The target is a WYL domain-containing protein from Bacillaceae.

Target sequence: MHQLLNRSMIEHLPLEIIYHARDQSISQRLIRVIRMEEACCVAYCYTRKQVRTFRWDGILAVAVFRKNKGTEKRSGA

Starting binder sequence: MNSDDLSEEMRKFIAGFSSIIKEELKSGEKISVEEALEETAKKYGLTGVVFNVKAFEELFKKEPGAKEKVVEAFEKIINS

The two are predicted to dock like this:
């Protein structure tokens, strides 16, 4: 997980995460990592259109977000 | 802006993991969080998703009924 988050920060890669917030909600978020800290990362959240912190222990799953909309149409699957 | 714009791979994870956990809850046969995540990834070919096993374990350890809550939340993501 740390490796993908670090890649997002270095390569400006958008990530898709499943996040468990303090209010116990679980949601899917699109983020781009700005900075990694000891207990969280600071990231731009495309879903909320603002910079937010995401606790490591709240990130349940992470994947590189691919712009499938543009590449899906290529049918090169 | 893109709760509807869920990647196919993440959709498969959410749906598949929910299904496996629901089977565990129904059968009463316990499966570890790590095994459930691995089975989901294997069944749906999820090579691009990295799981935080510890975070899931902490979440499920918190209280009785945590698994049901997670399934409900996952299904909300798919159904919205």
């Amino acid at each position: 997980m740390h490796q993908l988050l670090n890649r997002s920060m270095i390569e400006h890669l958008p990530l898709e995460i499943i996040y468990h917030a303090r209010d116990q909600s679980i949601s899917q978020r699109l983020i781009r990592v700005i900075r990694m800290e000891e207990a969280c990362c600071v990231a731009y959240c495309y879903t909320r259109k603002q910079v937010r912190t995401f606790r490591w222990d709240g990130i349940l799953a992470v994947a590189v977000f691919r712009k499938n909309k543009g590449t899906e149409k290529r049918s090169g699957a | 802006m893109n709760s509807d714009d869920l990647s196919e791979e993440m959709r498969k994870f959410i749906a598949g993991f929910s299904s496996i956990i629901k089977e565990e809850l129904k059968s009463g046969e316990k499966i570890s969080v790590e095994e459930a995540l691995e089975e989901t990834a294997k069944k749906y070919g999820l090579t691009g998703v990295v799981f935080n096993v510890k975070a899931f374990e902490e979440l499920f350890k918190k209280e009785p009924g945590a698994k049901e809550k997670v399934v409900e939340a996952f299904e909300k993501i798919i159904n919205s």

All structures and binding outcomes here are computed predictions, not measurements.

## Design 1

Problem: What does Met1Asn/Asp5Tyr/Glu58Asp/Leu59Met do for the starting binder?

Solution: It is predicted to be helpful and becomes the template for further substitutions. Binder loop residue Asp5 only grazes the target, whereas Tyr5 packs against target Leu30, Tyr46 and Thr47 and makes a backbone hydrogen bond to Gln28. Binder Met59 keeps leucine's contacts, and positions 1 and 58 make no lasting ones. Burying the ring plausibly helps, though no substitution is tested alone.

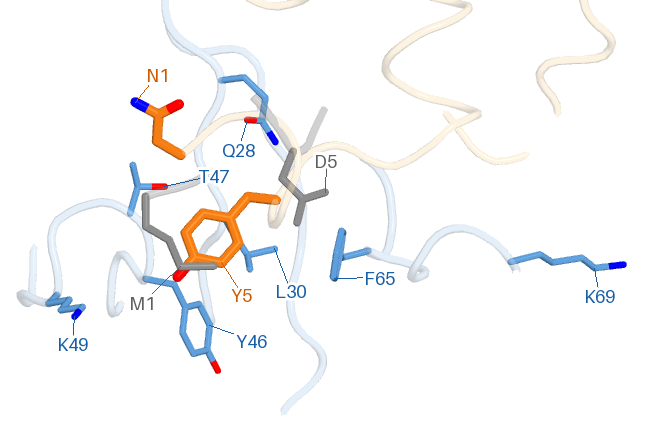
Asp5Tyr and Met1Asn near target Gln28, Leu30, Tyr46 and Thr47, with old side chains gray, new ones orange and target residues blue. Each close-up shows one of several predicted models, with close polar atoms joined by dashes; the text counts only contacts that most of the models share.

## Design 2

Problem: How does the template respond to Glu8Ala/Phe13Leu/Ile14Met/Asn52Arg?

Solution: The design ranks lower. In the binder's first helix, Leu13 loses phenylalanine's contact with target Ala61, perhaps for lack of reach. On the binder's strand, Arg52 retains asparagine's hydrogen bonds to the target backbone.

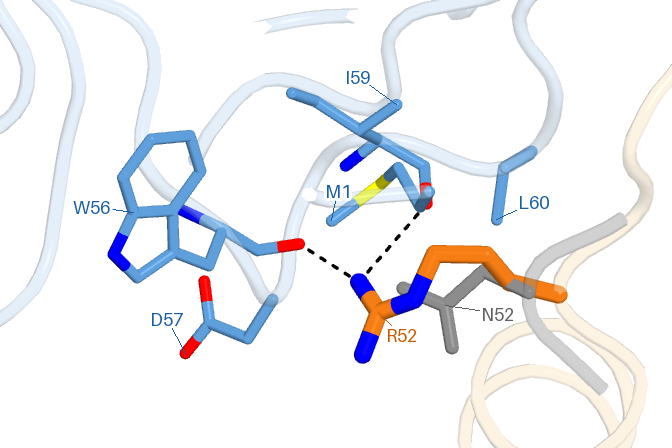
Asn52Arg beside target Met1, Trp56, Ile59 and Leu60.

## Design 3

Problem: What follows from Ile14Tyr/Val50Ala/Met59Phe/Ile77Ala?

Solution: The set is predicted to be very damaging. Alanine at binder position 50 gives up packing against target Val62, and at 77 against target Ser27 and Gln28. Binder Phe59 trades target Leu60 for Ile26. Thinner packing is a likely cause.

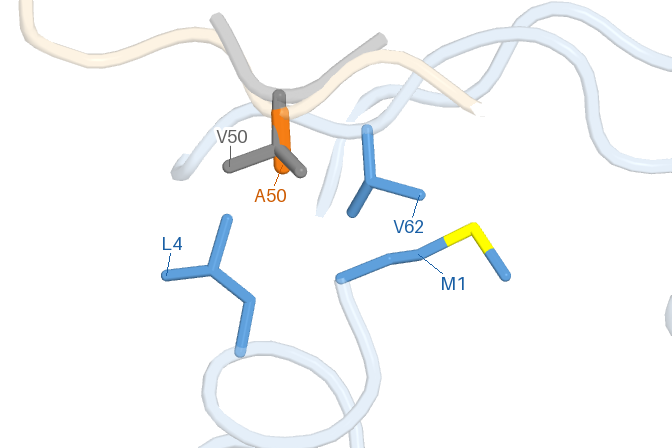
Val50Ala beside target Met1, Leu4 and Val62.

## Design 4

Problem: How does Val49Lys/Glu63Arg affect binding?

Solution: These loop substitutions are expected to reduce affinity. Binder Lys49 gains contact with target Ala63, but binder Arg63 hydrogen-bonds to target Gln24 where glutamate bonded to His20. An acidic side chain may suit that histidine better.

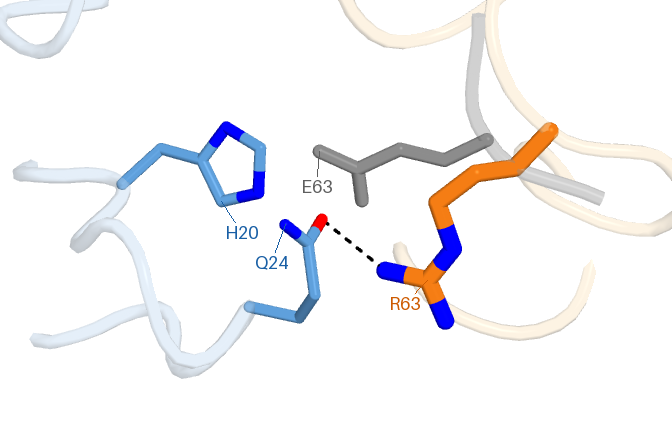
Glu63Arg beside target His20 and Gln24.

## Design 5

Problem: What happens with Glu8Arg/Met10Asp/Val50Ile/Phe56Ala?

Solution: It ranks far lower. The binder shifts, its Asp10 loses methionine's packing against target Glu16 and Ile18, and its Ala56 hardly reaches target Leu60. Lost hydrophobic contact, and possibly repulsion from Glu16, may outweigh binder Ile50's new contact with target Leu4.

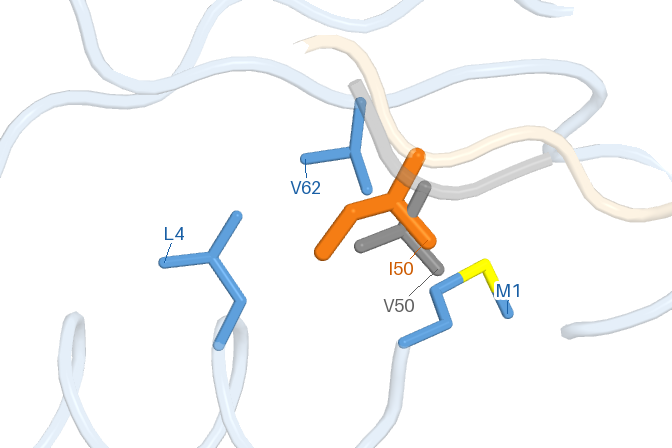
Val50Ile near target Met1, Leu4 and Val62.

## Design 6

Problem: Where does Phe56Tyr/Phe74Ser rank?

Solution: It ranks higher and becomes the template. In the binder's third helix, Tyr56 keeps an aromatic ring against target Leu60. In the fourth, Ser74 gives up phenylalanine's contacts with target Ile18 and Ile26, while binder Met59 now reaches Ile26. The contacts alone do not explain the gain.

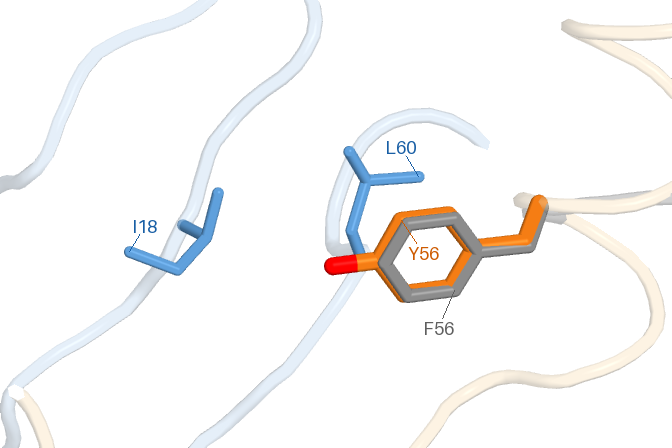
Phe56Tyr beside target Ile18 and Leu60.

## Design 7

Problem: What is the effect of Asp4Asn/Phe13Met/Phe51Val/Ala55Val?

Solution: It is predicted to impair binding severely. Binder Val55 gains packing against target Asp57, Gly58 and Leu60, but binder Met13 only brushes target Ala61. Binder position 51 makes scant contact either way, so its lost ring may have supported the fold.

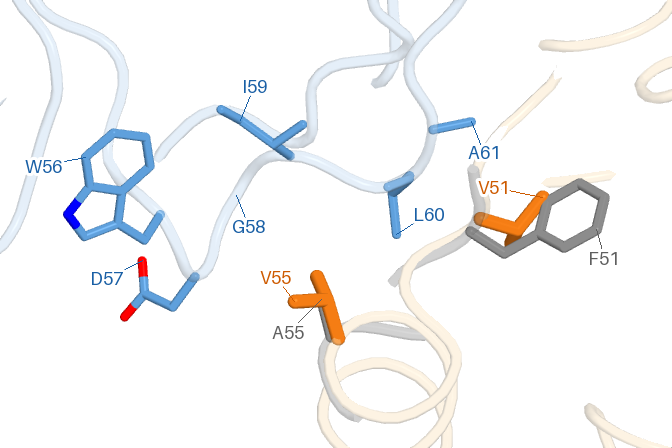
Ala55Val and Phe51Val near target Asp57, Gly58, Leu60 and Ala61.

## Design 8

Problem: How does Tyr5Trp/Ser7Val/Met10Arg/Met59Glu fare?

Solution: It ranks far below the template. The binder repositions, and its Trp5 leaves tyrosine's patch for target Phe65 and Arg66. Binder Val7 loses serine's hydrogen bonds to target Glu16. Replacing both methionines with charged residues removes their packing against target Ile18, Ile26 and Leu60, which probably prefer nonpolar partners.

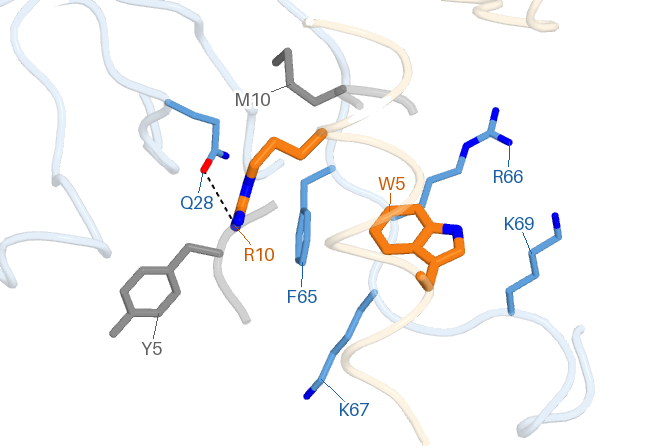
Tyr5Trp and Met10Arg near target Gln28, Phe65 and Arg66, with the old binder overlaid on the new pose.

## Design 9

Problem: What comes of Tyr56Ile/Ile78Val?

Solution: The pair is predicted to be very harmful. Binder Ile56 still meets target Leu60, and binder position 78 stays off the interface, although binder Phe13 loses target Ala61. These modest changes leave the size of the drop unexplained.

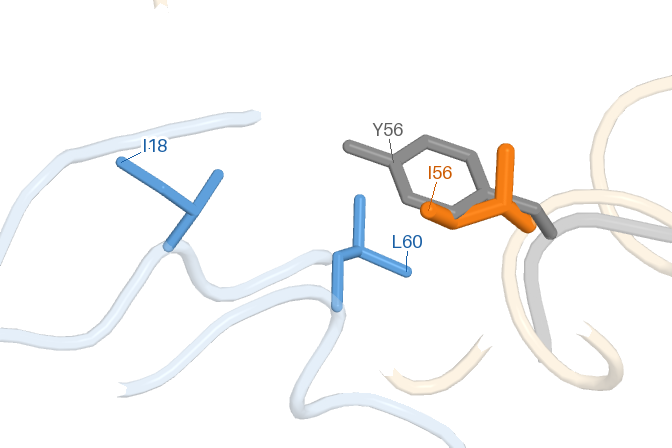
Tyr56Ile beside target Ile18 and Leu60.

## Design 10

Problem: What does Val50Ile/Ser74Phe do?

Solution: It is expected to reduce affinity sharply. Binder Ile50 adds target Leu4, and binder Phe74 regains target Ile18 and Ile26, while binder Met59 loses Ile26. The larger side chains may crowd the interface despite touching more of it.

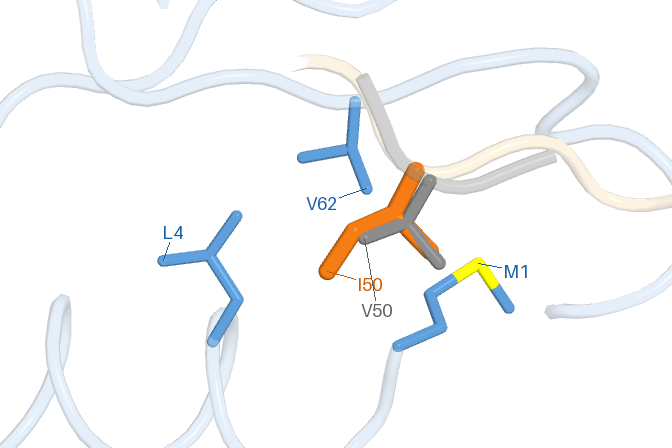
Val50Ile facing target Met1, Leu4 and Val62.

## Design 11

Problem: How does Asn2Pro/Glu35Lys compare with the template?

Solution: It is predicted to be harmless but brings no gain, so the template stays. Neither position, in the binder's opening loop and second helix, makes lasting target contact before or after.

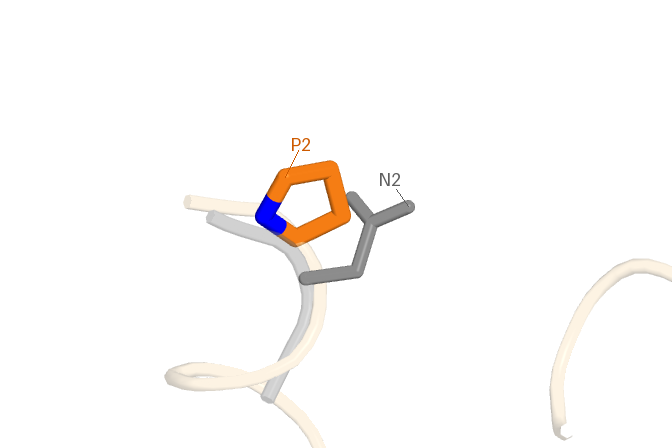
Asn2Pro, with no target residue near enough to draw.

## Design 12

Problem: What results from Asp4Gln/Lys69Phe?

Solution: It ranks about level and is not carried forward. Binder position 4 still only skims target Phe65. In the binder's fourth helix, Phe69 exchanges lysine's hydrogen bond to target Gln24 for packing against Gln24 and Ser25, possibly an even trade.

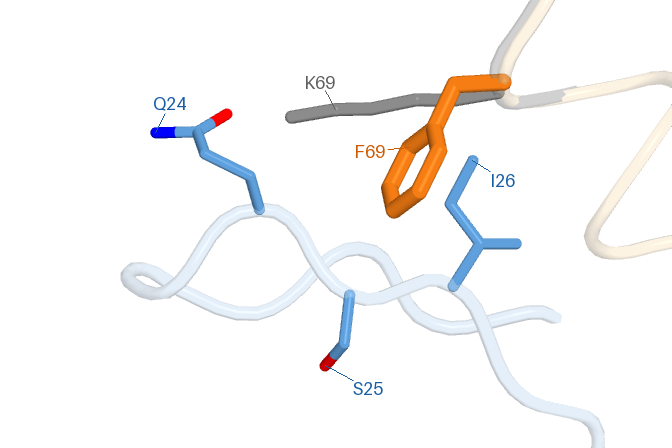
Lys69Phe beside target Gln24, Ser25 and Ile26.

## Design 13

Problem: Where does Met10Gln/Val50Thr/Ala55Arg/Glu63Ser place the binder?

Solution: It ranks much lower. The binder cannot be positioned reliably, so its new contacts are unknown. Polar replacements may weaken the packing of binder Met10 against target Ile18 and binder Val50 against target Met1 and Val62.

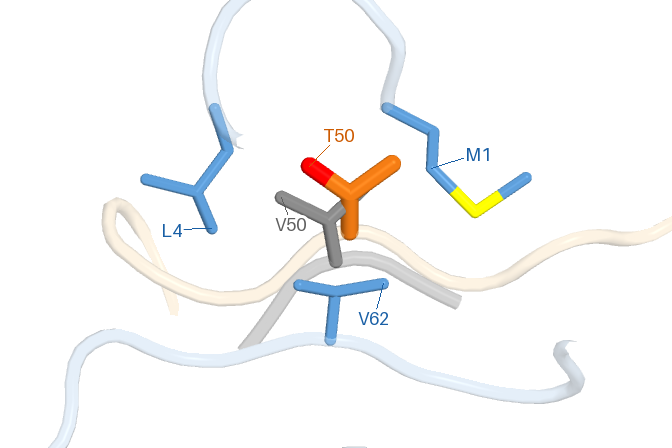
Val50Thr with target Met1, Leu4 and Val62.

## Design 14

Problem: How does Tyr5Arg/Met10Arg/Asn52Tyr/Glu63Tyr perform?

Solution: The combination is predicted to be highly damaging. Binder Arg10 forms a salt bridge with target Glu16, but binder Ser7 loses its bonds there, and binder Arg5 disengages. The new tyrosines forfeit hydrogen bonds to target Trp56, Ile59 and His20. The salt bridge apparently cannot compensate.

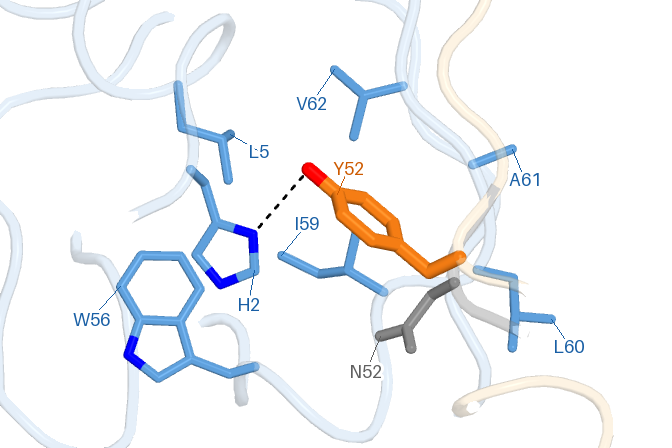
Asn52Tyr near target Trp56, Ile59, Leu60 and Val62.

## Design 15

Problem: What changes with Tyr5Leu/Ser7Val/Met10Phe/Tyr56Phe?

Solution: Binding is predicted to be greatly impaired. Binder Phe10 spreads further than methionine, adding target Ile17 and Ala61 through Ala63. However, binder Leu5 loses tyrosine's contacts and binder Val7 loses the hydrogen bonds to target Glu16, suggesting that anchoring this loop matters.

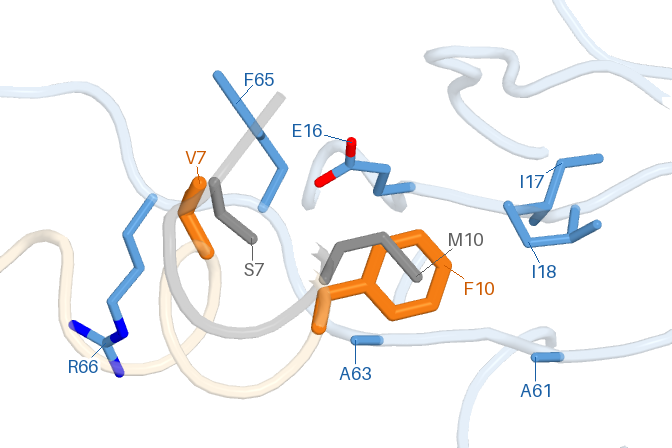
Met10Phe and Ser7Val near target Glu16, Ile18, Ala61 and Phe65.

## Design 16

Problem: What does Leu6Tyr/Phe13Gln/Asn52Asp/Lys69Phe bring?

Solution: It is expected to reduce affinity substantially. Binder Gln13 loses target Ala61. Binder Asp52 loses the bonds to the backbone of target Trp56 and Ile59, probably because aspartate lacks asparagine's hydrogen-bond donor. Lys69Phe, predicted to be tolerated in design 12, is a less likely cause.

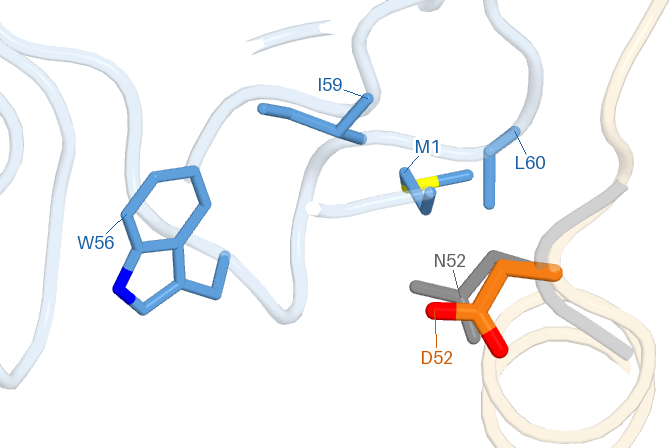
Asn52Asp beside target Met1, Trp56, Ile59 and Leu60.

## Design 17

Problem: How does Phe13Tyr/Glu63Tyr turn out?

Solution: It is predicted to be harmful. Binder Tyr13 keeps contact with target Ala61, but binder Tyr63 loses the hydrogen bond to target His20, and binder Lys69 loses its bond to target Gln24. These polar losses may account for the decline.

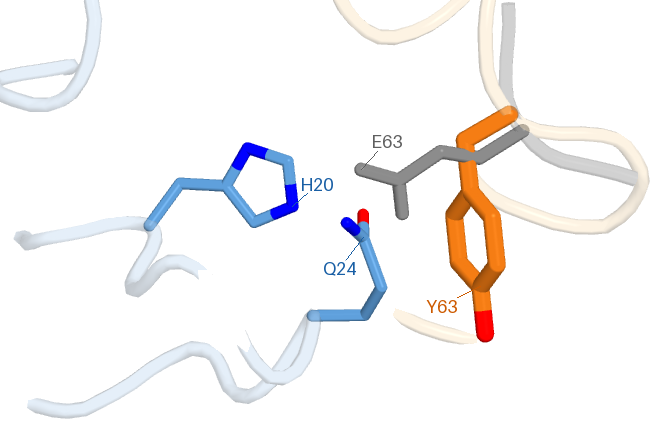
Glu63Tyr beside target His20 and Gln24.

## Design 18

Problem: What is the outcome of Val50Ala/Ala55Lys/Glu63Tyr/Ile77Arg?

Solution: The design ranks far lower. Binder Lys55 and Arg77 gain hydrogen bonds to target Trp56 and Gln28, respectively. However, binder Ala50 stops packing against target Val62, Arg77 loses isoleucine's packing, and the bond to target His20 disappears. The new polar contacts seem a poor exchange.

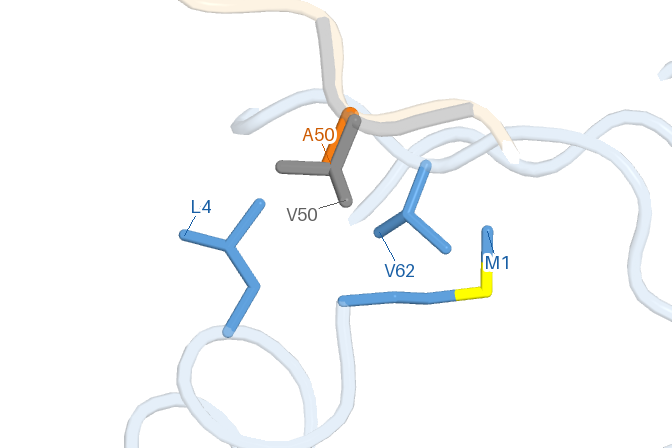
Val50Ala near target Met1, Leu4 and Val62.

## What the target wants

Design 6 is the best overall and ranks far above the start, carrying Met1Asn/Asp5Tyr/Phe56Tyr/Glu58Asp/Leu59Met/Phe74Ser.

Final sequence: NNSDYLSEEMRKFIAGFSSIIKEELKSGEKISVEEALEETAKKYGLTGVVFNVKAYEDMFKKEPGAKEKVVEASEKIINS

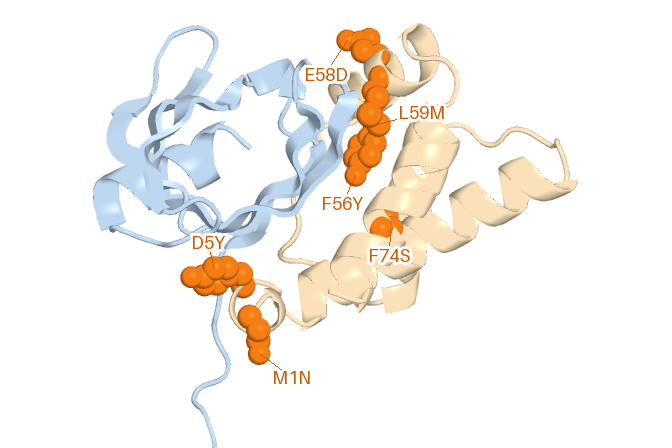
The final complex, with the target pale blue, the binder pale orange and side chains that differ from the start as orange spheres.

Because substitutions come in groups, preferences at single positions are inferences. The predictions favor a binder strand paired with the backbone of target Leu60 and Val62, with medium-sized, nonpolar Val50 for packing and Asn52 as a hydrogen-bond donor. In the binder's helices, they favor hydrophobic Met10, Met59 and Ile77, aromatic Phe13 and Tyr56, and a small residue at 74. In its loops, they favor Tyr5 against target Leu30, Tyr46 and Thr47, Ser7 bonded to target Glu16, and Glu63 bonded to target His20.

They disfavor charge at binder positions 10 and 59, shrinking or enlarging Val50, removing the rings at 13 and 56, and adding contacts at the expense of the loop anchors.